Scientist: Which surface does this antibody Fv cover?

Colleague: A loop and neighbouring helices of a HEPN domain-containing protein from Bacillota, where hydrophobic and charged side chains mingle. All structures and outcomes here are computed, not measured.

Scientist: The target sequence is: MYDTSANRSYYAIFHAARAVLALDGLDFKKHSGVISNFQMRYIKTGIFDKQLSNIIKSAFSLRTESDYEDFYVIAKADVETQVKEADIFYHAISEYIHEKNKKEIRTTTLGAYNS

The starting Fv is: VH: EVQLQESGPSLVKPSQTLSLTCSVTGDYFPNYPISWIRKFPGNKLEYMGYITGSGSTNYHPSLKSRISITRDTSKNQYYLQLNSVTTEDTATYYCASDGTIVWGAGTTVTVSS VL: DIVLTQSPATLSVTPGDSVSLSCRASQSVGQSLHWYQQKSHESPRLLIKYATELESGIPSRFSGSGSGTDFTLSINSVETEDFGMYFCQQLDDTPFTFGGGTKLEIK

Folding the sequences together gives this model.
């Protein structure tokens, strides 16, 4: 049950980070490329709080270094923590994307009038 | 688009505090940090520090004892204080948004008796 | 602090020439390097972000290359409007230092 929750939590975190990169026209095939570029472009520059960096790094580490048996055995509290952190991450990213989409719609409308 | 404008005194006496304001207008995105950068005579640029959308700051180590970057989110204004200035602080001061991608017009400050 | 060394300090060219400006970092900055142009009495203008990405609205005669410690800004067929100062900036580690600049001037 919570193996499925951990997988969904990682997926939510990963695709949220990917969506932010896509707003800047960027797409990376490897998960490590998504994570490193999210760090470089949004964390190191202060756009997102370092908490989000810790969340995505922890989620990626847990996914890449565990099989389901190790994950299942070790880490009910860790899975529950990751689920809570995924919610934090996803909402911060969703708010960012929502605000970016408002800005883009407004800019397009002004451009249409001026052209 | 976003516009940034620096304001404050053009002349400050040695040992006083330099206080500048960065006013942000337009389609401002509050998640982007605001940075302060200065350009010395002779075209040398120095990154002074930034304040994040959550209010956290990061300062150049050489300025850390004298610098303060703050904000008033209700006014979309960001503030630089630099204490105990000397003639070596004479520079053009800029604020910038989105990791120095959009820059203000700059304001020249002379530190002189 | 990460030191960025730009060379040459001054580059004298005729419009139509192609030029390359160098920025070398004291340690690897990956691709976290920006290039700016600054003309007299103006604010810096972003040309290239993250070493190679041309900023929107910048002419395609500008390009950037490199990663790690060695970076190049290239201008293919310099125009009269391109004369001025050019700076690199690293964004890998705070403080986000700038290079000393290259002055591009008319011969």
């Amino acid at each position: 049950m919570y193996d499925t929750s951990a997988n969904r939590s990682y997926y939510a975190i990963f695709h949220a980070a990917r969506a932010v990169l896509a707003l800047d026209g960027l797409d990376f095939k490897k998960h490590s490329g998504v994570i490193s570029n999210f760090q470089m472009r949004y964390i190191k520059t202060g756009i997102f709080d370092k908490q989000l960096s810790n969340i995505i790094k922890s989620a990626f580490s847990l996914r890449t270094e565990s099989d389901y048996e190790d994950f299942y055995v070790i880490a009910k509290a860790d899975v529950e923590t990751q689920v809570k952190e995924a919610d934090i991450f996803y909402h911060a990213i969703s708010e960012y994307i929502h605000e970016k989409n408002k800005k883009e719609i407004r800019t397009t409308t002004l451009g249409a009038y001026n052209s | 688009e976003v516009q940034l404008q620096e304001s404050g005194p053009s002349l400050v006496k040695p040992s006083q505090t330099l206080s500048l304001t960065c006013s942000v207008t337009g389609d401002y995105f509050p998640n982007y940090p605001i940075s302060w950068i200065r350009k010395f005579p002779g075209n040398k640029l120095e990154y002074m520090g930034y304040i994040t959308g959550s209010g956290s700051t990061n300062y150049h180590p050489s300025l850390k004892s004298r610098i303060s970057i703050t904000r008033d989110t209700s006014k979309n204004q960001y503030y630089l204080q630099l204490n105990s200035v000397t003639t070596e602080d004479t520079a053009t001061y800029y604020c910038a948004s989105d990791g120095t991608i959009v820059w203000g017009a700059g304001t020249t400050v002379t530190v002189s008796s | 602090d990460i030191v960025l060394t730009q060379s040459p300090a001054t580059l004298s060219v005729t419009p139509g020439d192609s030029v390359s400006l160098s920025c070398r970092a004291s340690q690897s900055v990956g691709q976290s390097l920006h290039w700016y142009q600054q003309k007299s009495h103006e604010s810096p203008r972003l040309l290239i972000k993250y070493a190679t990405e041309l900023e929107s609205g910048i002419p395609s005669r500008f390009s950037g290359s490199g990663s790690g410690t060695d970076f190049t800004l290239s201008i293919n067929s310099v125009e009269t409007e391109d004369f001025g100062m050019y700076f690199c900036q690293q964004l890998d580690d705070t403080p986000f230092t700038f290079g000393g600049g290259t002055k591009l001037e008319i011969k």

Colleague: We number each chain sequentially, marking heavy and light residues H: and L: and leaving target residues unprefixed. Each step edits the template, the best design so far.

Scientist: What do H:D27R, H:N31I and L:L91Y do?

Colleague: In CDR-H1, H:Asp27 rests against Lys103 and H:Asn31 against Tyr96; L:Leu91 grazes Lys44 and Thr45. The trio is predicted to be harmful. H:Arg27 gains a salt bridge to Glu104, H:Ile31 stays on Tyr96, and L:Tyr91 hydrogen-bonds to the Met40 backbone. But H:Tyr32 stops packing on Tyr96 and L:Ser32 leaves Met40, which may outweigh the gains.

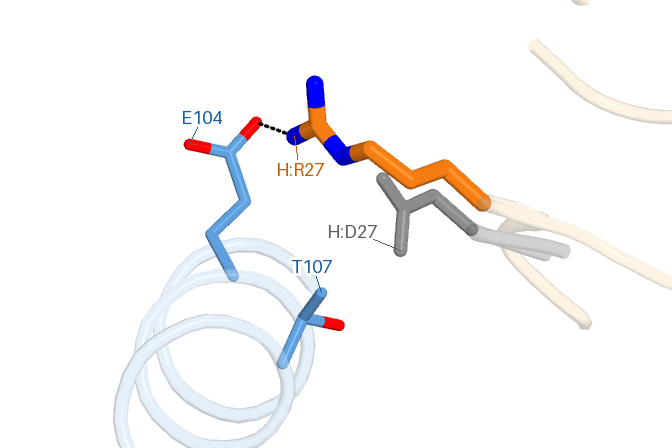
H:D27R near Glu104 and Thr107, old binder overlaid on the new pose, with the old side chain gray, the new orange and target residues blue. Here and below, any dashes link polar atoms that lie close in one sampled model; some don't hold up in repeat predictions, and the text doesn't count them.

Scientist: And H:Y32W with L:F96S?

Colleague: H:Tyr32 packs against Ile47 and Tyr96 and hydrogen-bonds to Tyr96 and Lys100; L:Phe96 brushes Lys44. This pair is predicted to be harmful. The tryptophan hardly reaches Ile47 or Tyr96, and the serine makes no lasting contact. New backbone hydrogen bonds to Lys103 and Lys44 elsewhere apparently cannot compensate.

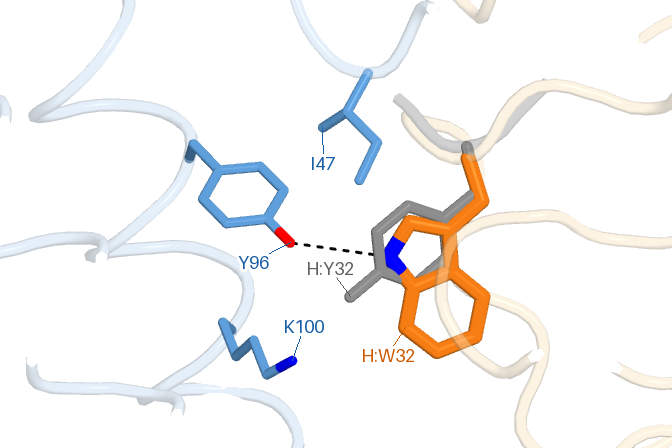
H:Y32W beside Ile47, Tyr96 and Lys100.

Scientist: What about H:Y50D and L:Y50N?

Colleague: H:Tyr50 has no steady contact, while L:Tyr50, in CDR-L2, lies against Met40 and Arg41. The step is predicted to be very harmful, leaving no reliable pose. Asparagine may be too small to replace the ring, though either edit could be responsible.

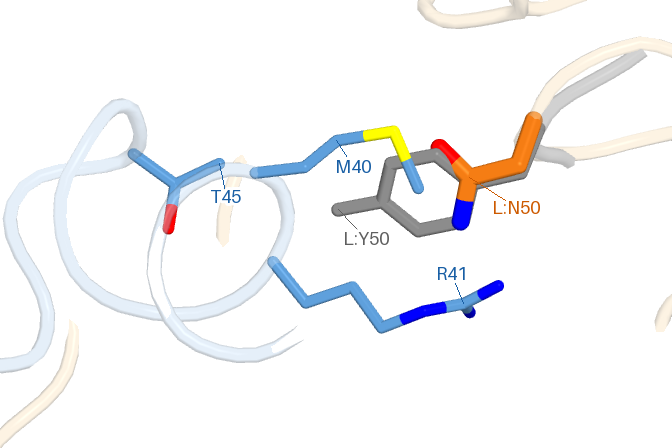
L:Y50N overlaid on the template pose near Met40 and Arg41.

Scientist: Suppose we make H:F29R and L:Y50E.

Colleague: H:Phe29 leans on Glu99 and Lys100, and L:Tyr50 covers Met40 and Arg41. Together the edits are predicted to be severely harmful. The binder cannot be placed confidently. Each new charge has an opposite charge nearby, but that may not repay the loss of two packing rings.

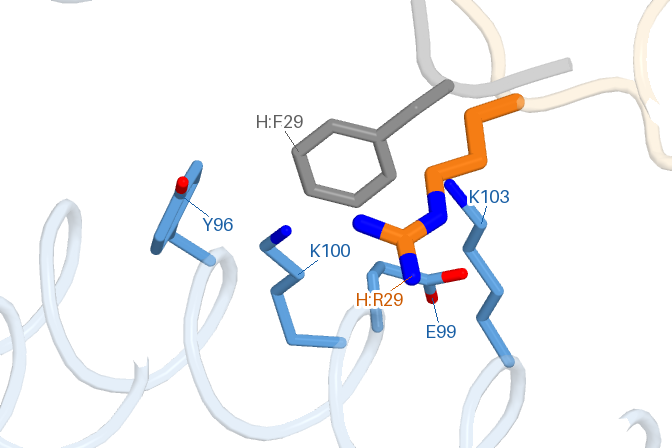
H:F29R overlaid on the template pose near Glu99 and Lys100.

Scientist: How do H:D27Q and L:F96Y fare?

Colleague: H:Asp27 touches Lys103, and L:Phe96 just reaches Lys44. Though chemically modest, the combination is predicted to be very harmful, with no dependable pose. Losing a negative charge near lysine may contribute.

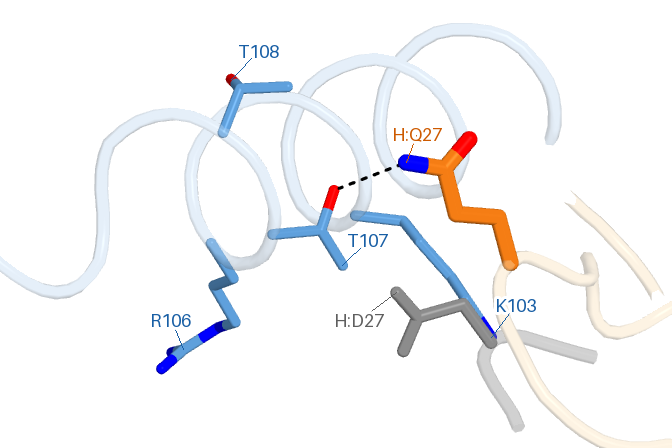
H:D27Q near Lys103 and Arg106.

Scientist: Take H:Y32K, H:P33T and L:L91F.

Colleague: H:Tyr32 engages Ile47, Tyr96 and Lys100, H:Pro33 sits on Gly46 and Ile47, and L:Leu91 skims Lys44 and Thr45. These are predicted to be highly harmful. The pose becomes uncertain, perhaps because both rings over Ile47 disappear and a positive charge arrives near Lys100.

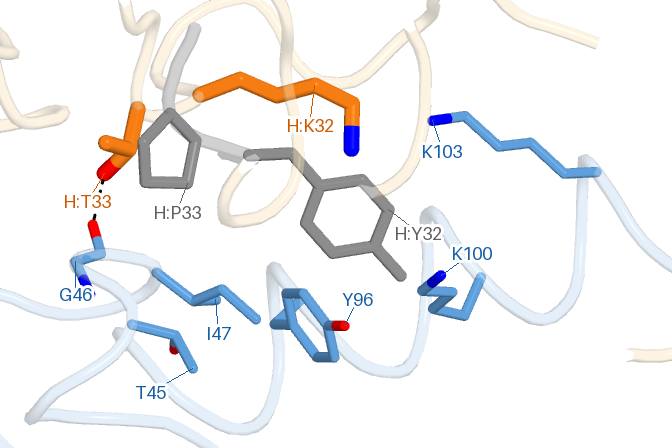
H:P33T and H:Y32K near Gly46, Ile47, Tyr96 and Lys100.

Scientist: What does H:F29N do alone?

Colleague: It removes the ring lying on Glu99 and Lys100, and is predicted to be very harmful. No trustworthy pose emerges, suggesting that this template depends on that packing.

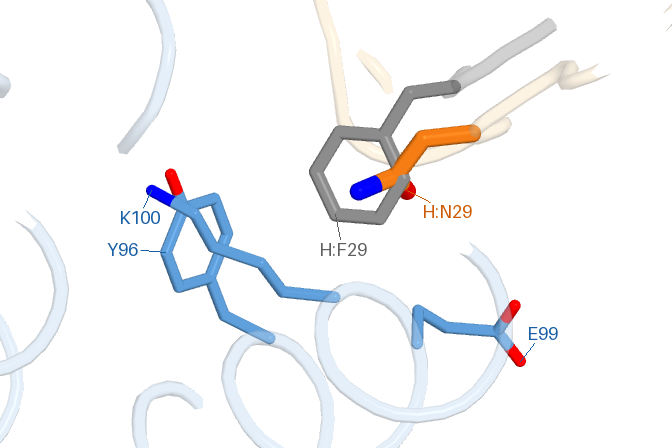
H:F29N beside Tyr96, Glu99 and Lys100.

Scientist: And H:Y32H with H:D98N?

Colleague: H:Tyr32 contacts Ile47, Tyr96 and Lys100; H:Asp98, in CDR-H3, grazes Ile47. The pair is predicted to be helpful and becomes the template. Histidine keeps the packing and the Tyr96 hydrogen bond but loses the bond to Lys100, while asparagine has no steady contact. The contacts don't explain the gain, though removing a charge beside hydrophobic Ile47 might help.

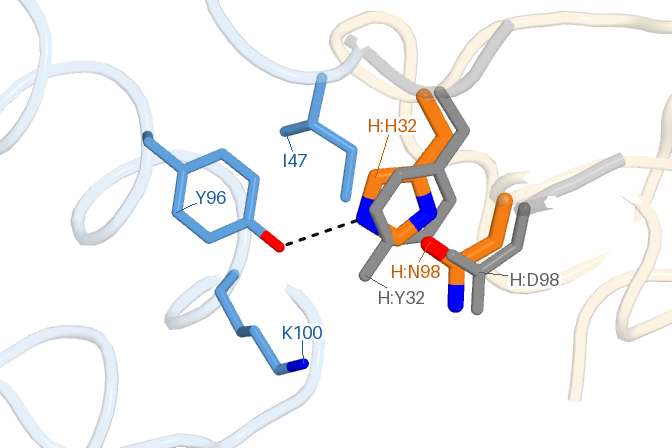
H:Y32H and H:D98N near Ile47, Tyr96 and Lys100.

Scientist: What happens with H:D27Y?

Colleague: H:Asp27 now only brushes Lys103. The edit is predicted to be strongly harmful, with no convincing pose. So faint a contact hardly explains that; the aspartate may provide long-range attraction or shape the loop.

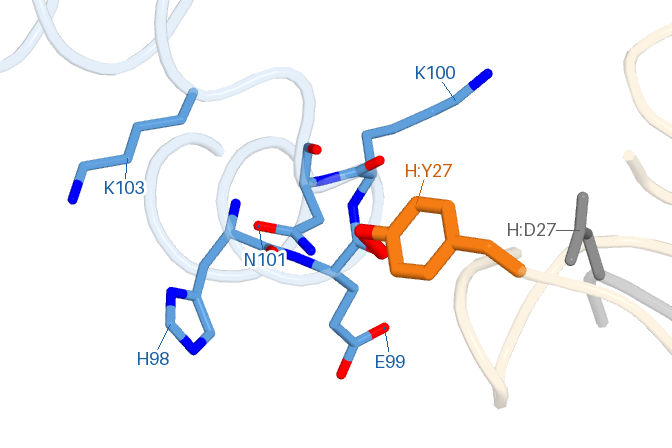
H:D27Y near Lys100 and Lys103.

Scientist: Consider H:D27Q, H:P30H and H:P33L.

Colleague: H:Asp27 grazes Lys103, H:Pro30 has no regular partner, and H:Pro33 covers Gly46 and Ile47. This set is predicted to be very harmful. The placement is unreliable, possibly because removing two prolines loosens CDR-H1, although the aspartate goes too.

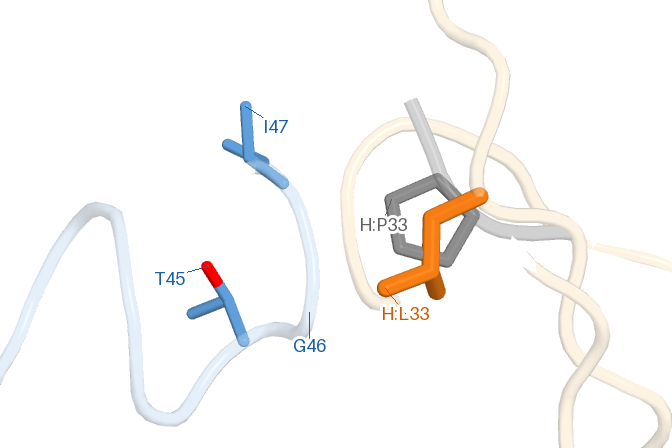
H:P33L overlaid on the template pose near Gly46 and Ile47.

Scientist: What about H:N31F?

Colleague: H:Asn31 packs only against Tyr96. The edit is predicted to be helpful, and the template takes it. Phenylalanine reaches Phe48, Glu95, Tyr96 and Glu99, and H:Thr52 meets Gly46. Burying a broad ring in this partly aromatic patch probably outweighs H:His32 losing its packing and hydrogen bond with Tyr96.

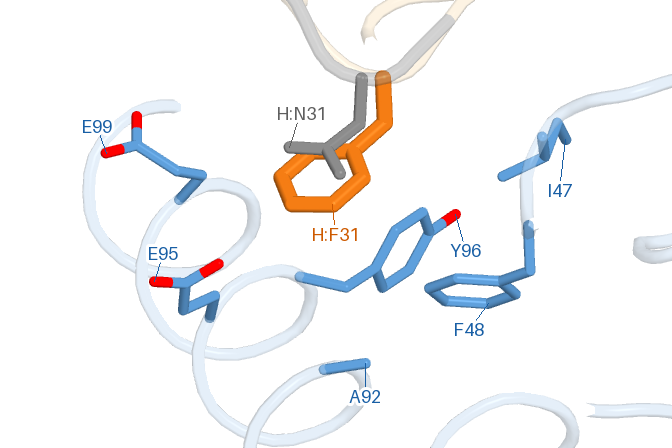
H:N31F among Phe48, Glu95, Tyr96 and Glu99.

Scientist: And H:Y50W with L:Y50T?

Colleague: H:Tyr50 now skims Gly46, and L:Tyr50 still rests on Met40 and Arg41. The step is predicted to be severely harmful, yielding no credible pose. Threonine may leave a gap, or tryptophan may crowd the target loop.

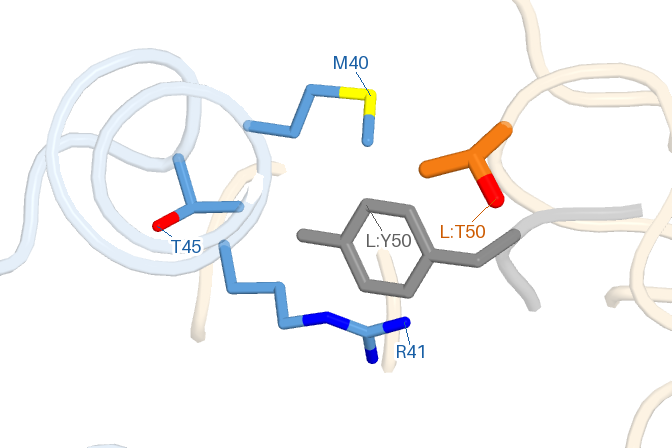
L:Y50T beside Met40, Arg41 and Thr45.

Scientist: How about H:F29N, H:G99P and L:Q31L?

Colleague: H:Phe29 packs on Tyr96, Glu99 and Lys100, H:Gly99 has no steady contact, and L:Gln31, in CDR-L1, brushes Met40. The trio is predicted to be helpful, so all three carry forward. Asparagine barely reaches the old partners, but proline settles on Thr45, leucine packs against Met40, and H:His32 regains its Tyr96 hydrogen bond. Added nonpolar packing is a plausible cause, and the H:Phe31 already present may make the neighbouring ring dispensable.

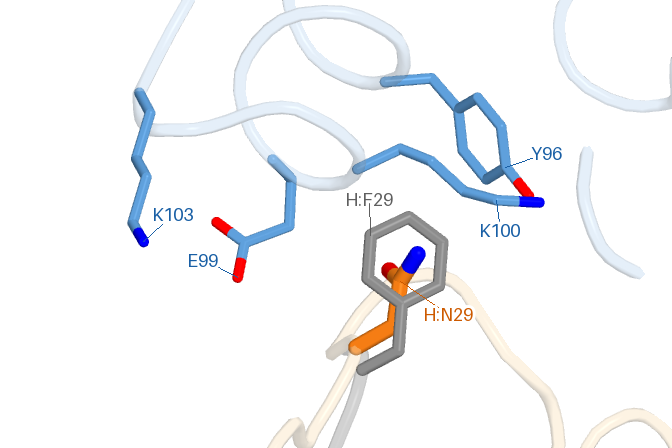
H:F29N near Tyr96, Glu99, Lys100 and Lys103.

Scientist: What do H:P99L, L:Y50W and L:L91Y bring?

Colleague: H:Pro99 touches Thr45, L:Tyr50 covers Met40 and Arg41, and L:Leu91 grazes Lys44. The combination is predicted to be harmful. The new residues keep those contacts and tryptophan adds Thr45, so contacts don't account for it. Proline's rigidity may be missed.

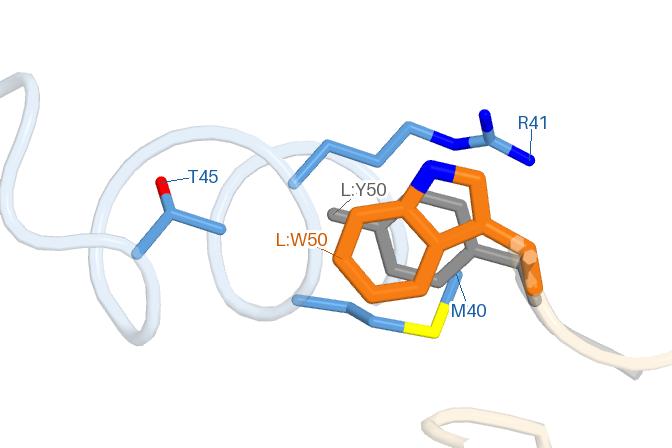
L:Y50W beside Met40, Arg41 and Thr45.

Scientist: And H:N29K?

Colleague: H:Asn29 lightly touches Tyr96, Glu99 and Lys100. This edit is predicted to be very harmful. The lysine packs against Lys103, with its charge close to both Lys100 and Lys103, so repulsion is the likely cause.

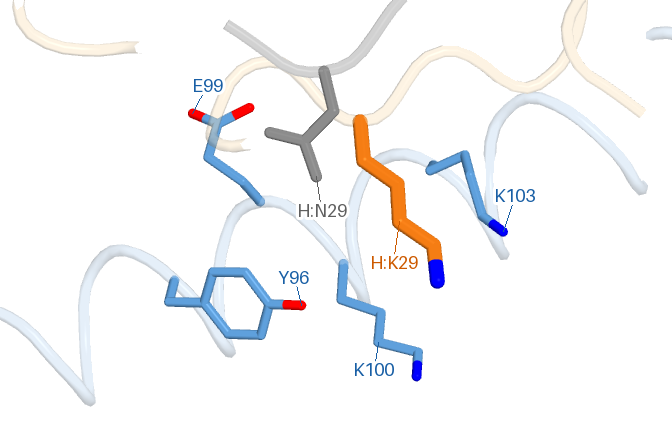
H:N29K near Glu99, Lys100 and Lys103.

Scientist: Suppose we make H:F31N, H:N98D and H:P99G.

Colleague: H:Phe31 fills the patch around Phe48 and Tyr96, H:Asn98 brushes Ile47, and H:Pro99 meets Thr45. Reverting them is predicted to be highly harmful. No reliable pose remains. Positions H:29 and H:31 now both lack a ring, as with the earlier lone H:F29N, which may contribute.

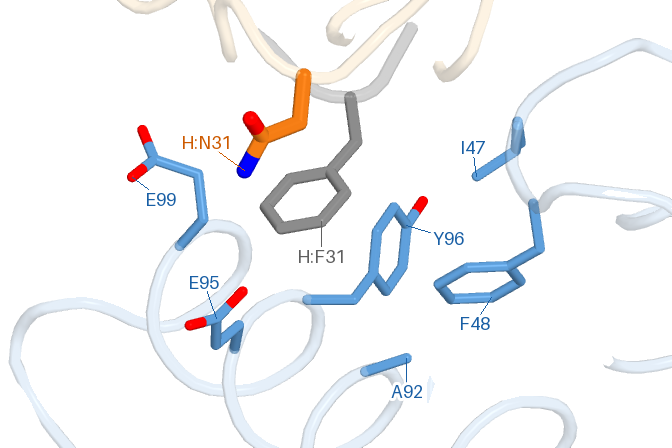
H:F31N overlaid on the template pose near Phe48, Glu95, Tyr96 and Glu99.

Scientist: What about L:L31D, L:Y50R and L:E53R?

Colleague: L:Leu31 and L:Tyr50 pack on Met40, the tyrosine also touches Arg41, and L:Glu53 forms a salt bridge with Arg41. These edits are predicted to be very harmful. The pose is uncertain, plausibly because charges replace the cover over Met40 and two arginines confront Arg41.

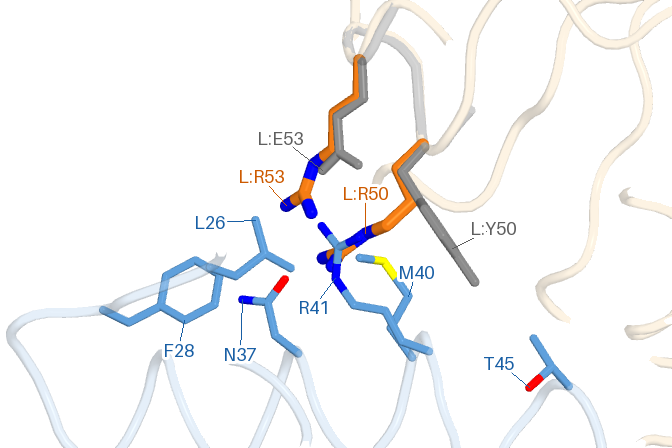
L:Y50R and L:E53R overlaid on the template pose near Met40 and Arg41.

Scientist: And H:N29F?

Colleague: H:Asn29 skims Tyr96, Glu99 and Lys100. Restoring phenylalanine is predicted to be harmless, with no clear gain, so the template stays. The ring packs on all three, but H:His32 loses its Tyr96 hydrogen bond and H:Pro33 leaves Ile47, perhaps cancelling the benefit. This suggests that H:G99P, L:Q31L or both drove their step's improvement.

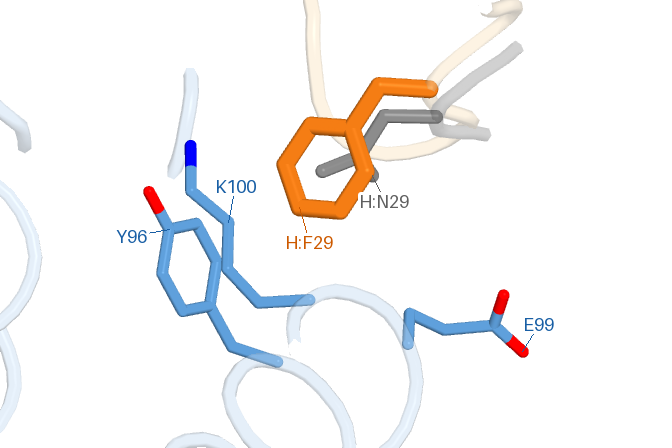
H:N29F beside Tyr96, Glu99 and Lys100.

Scientist: Which design is best overall?

Colleague: The one carrying H:F29N, H:N31F, H:Y32H, H:D98N, H:G99P and L:Q31L, predicted to be far better than the start, with a confident interface: VH: EVQLQESGPSLVKPSQTLSLTCSVTGDYNPFHPISWIRKFPGNKLEYMGYITGSGSTNYHPSLKSRISITRDTSKNQYYLQLNSVTTEDTATYYCASNPTIVWGAGTTVTVSS VL: DIVLTQSPATLSVTPGDSVSLSCRASQSVGLSLHWYQQKSHESPRLLIKYATELESGIPSRFSGSGSGTDFTLSINSVETEDFGMYFCQQLDDTPFTFGGGTKLEIK

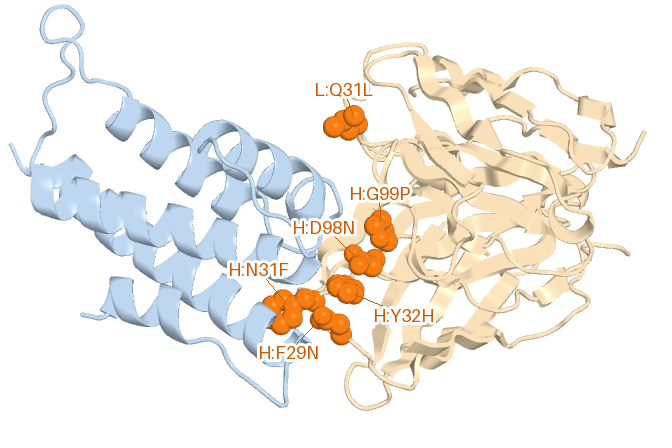
The final complex, target pale blue and binder pale orange, with side chains that differ from the start as orange spheres.

Scientist: So what does this target want from a binder?

Colleague: The predictions favor phenylalanine at H:31 against Phe48 and Tyr96, the only gain from a single edit. Beside it they favor a compact hydrogen-bonding ring at H:32 and prolines at H:33 and H:99 over Thr45, Gly46 and Ile47. On the light chain, they favor leucine at L:31 and tyrosine at L:50 covering Met40, with acidic L:Glu53 and L:Asp92 pairing with Arg41 and Lys44. Most of these preferences rest on combined edits or persistent contacts, so they are less certain.

They also favor keeping H:Asp27, while H:29 accepts phenylalanine or, in the later template, asparagine. They argue against positive charges facing Arg41, Lys100 or Lys103, against replacing L:Tyr50, and against leaving both H:29 and H:31 without an aromatic ring.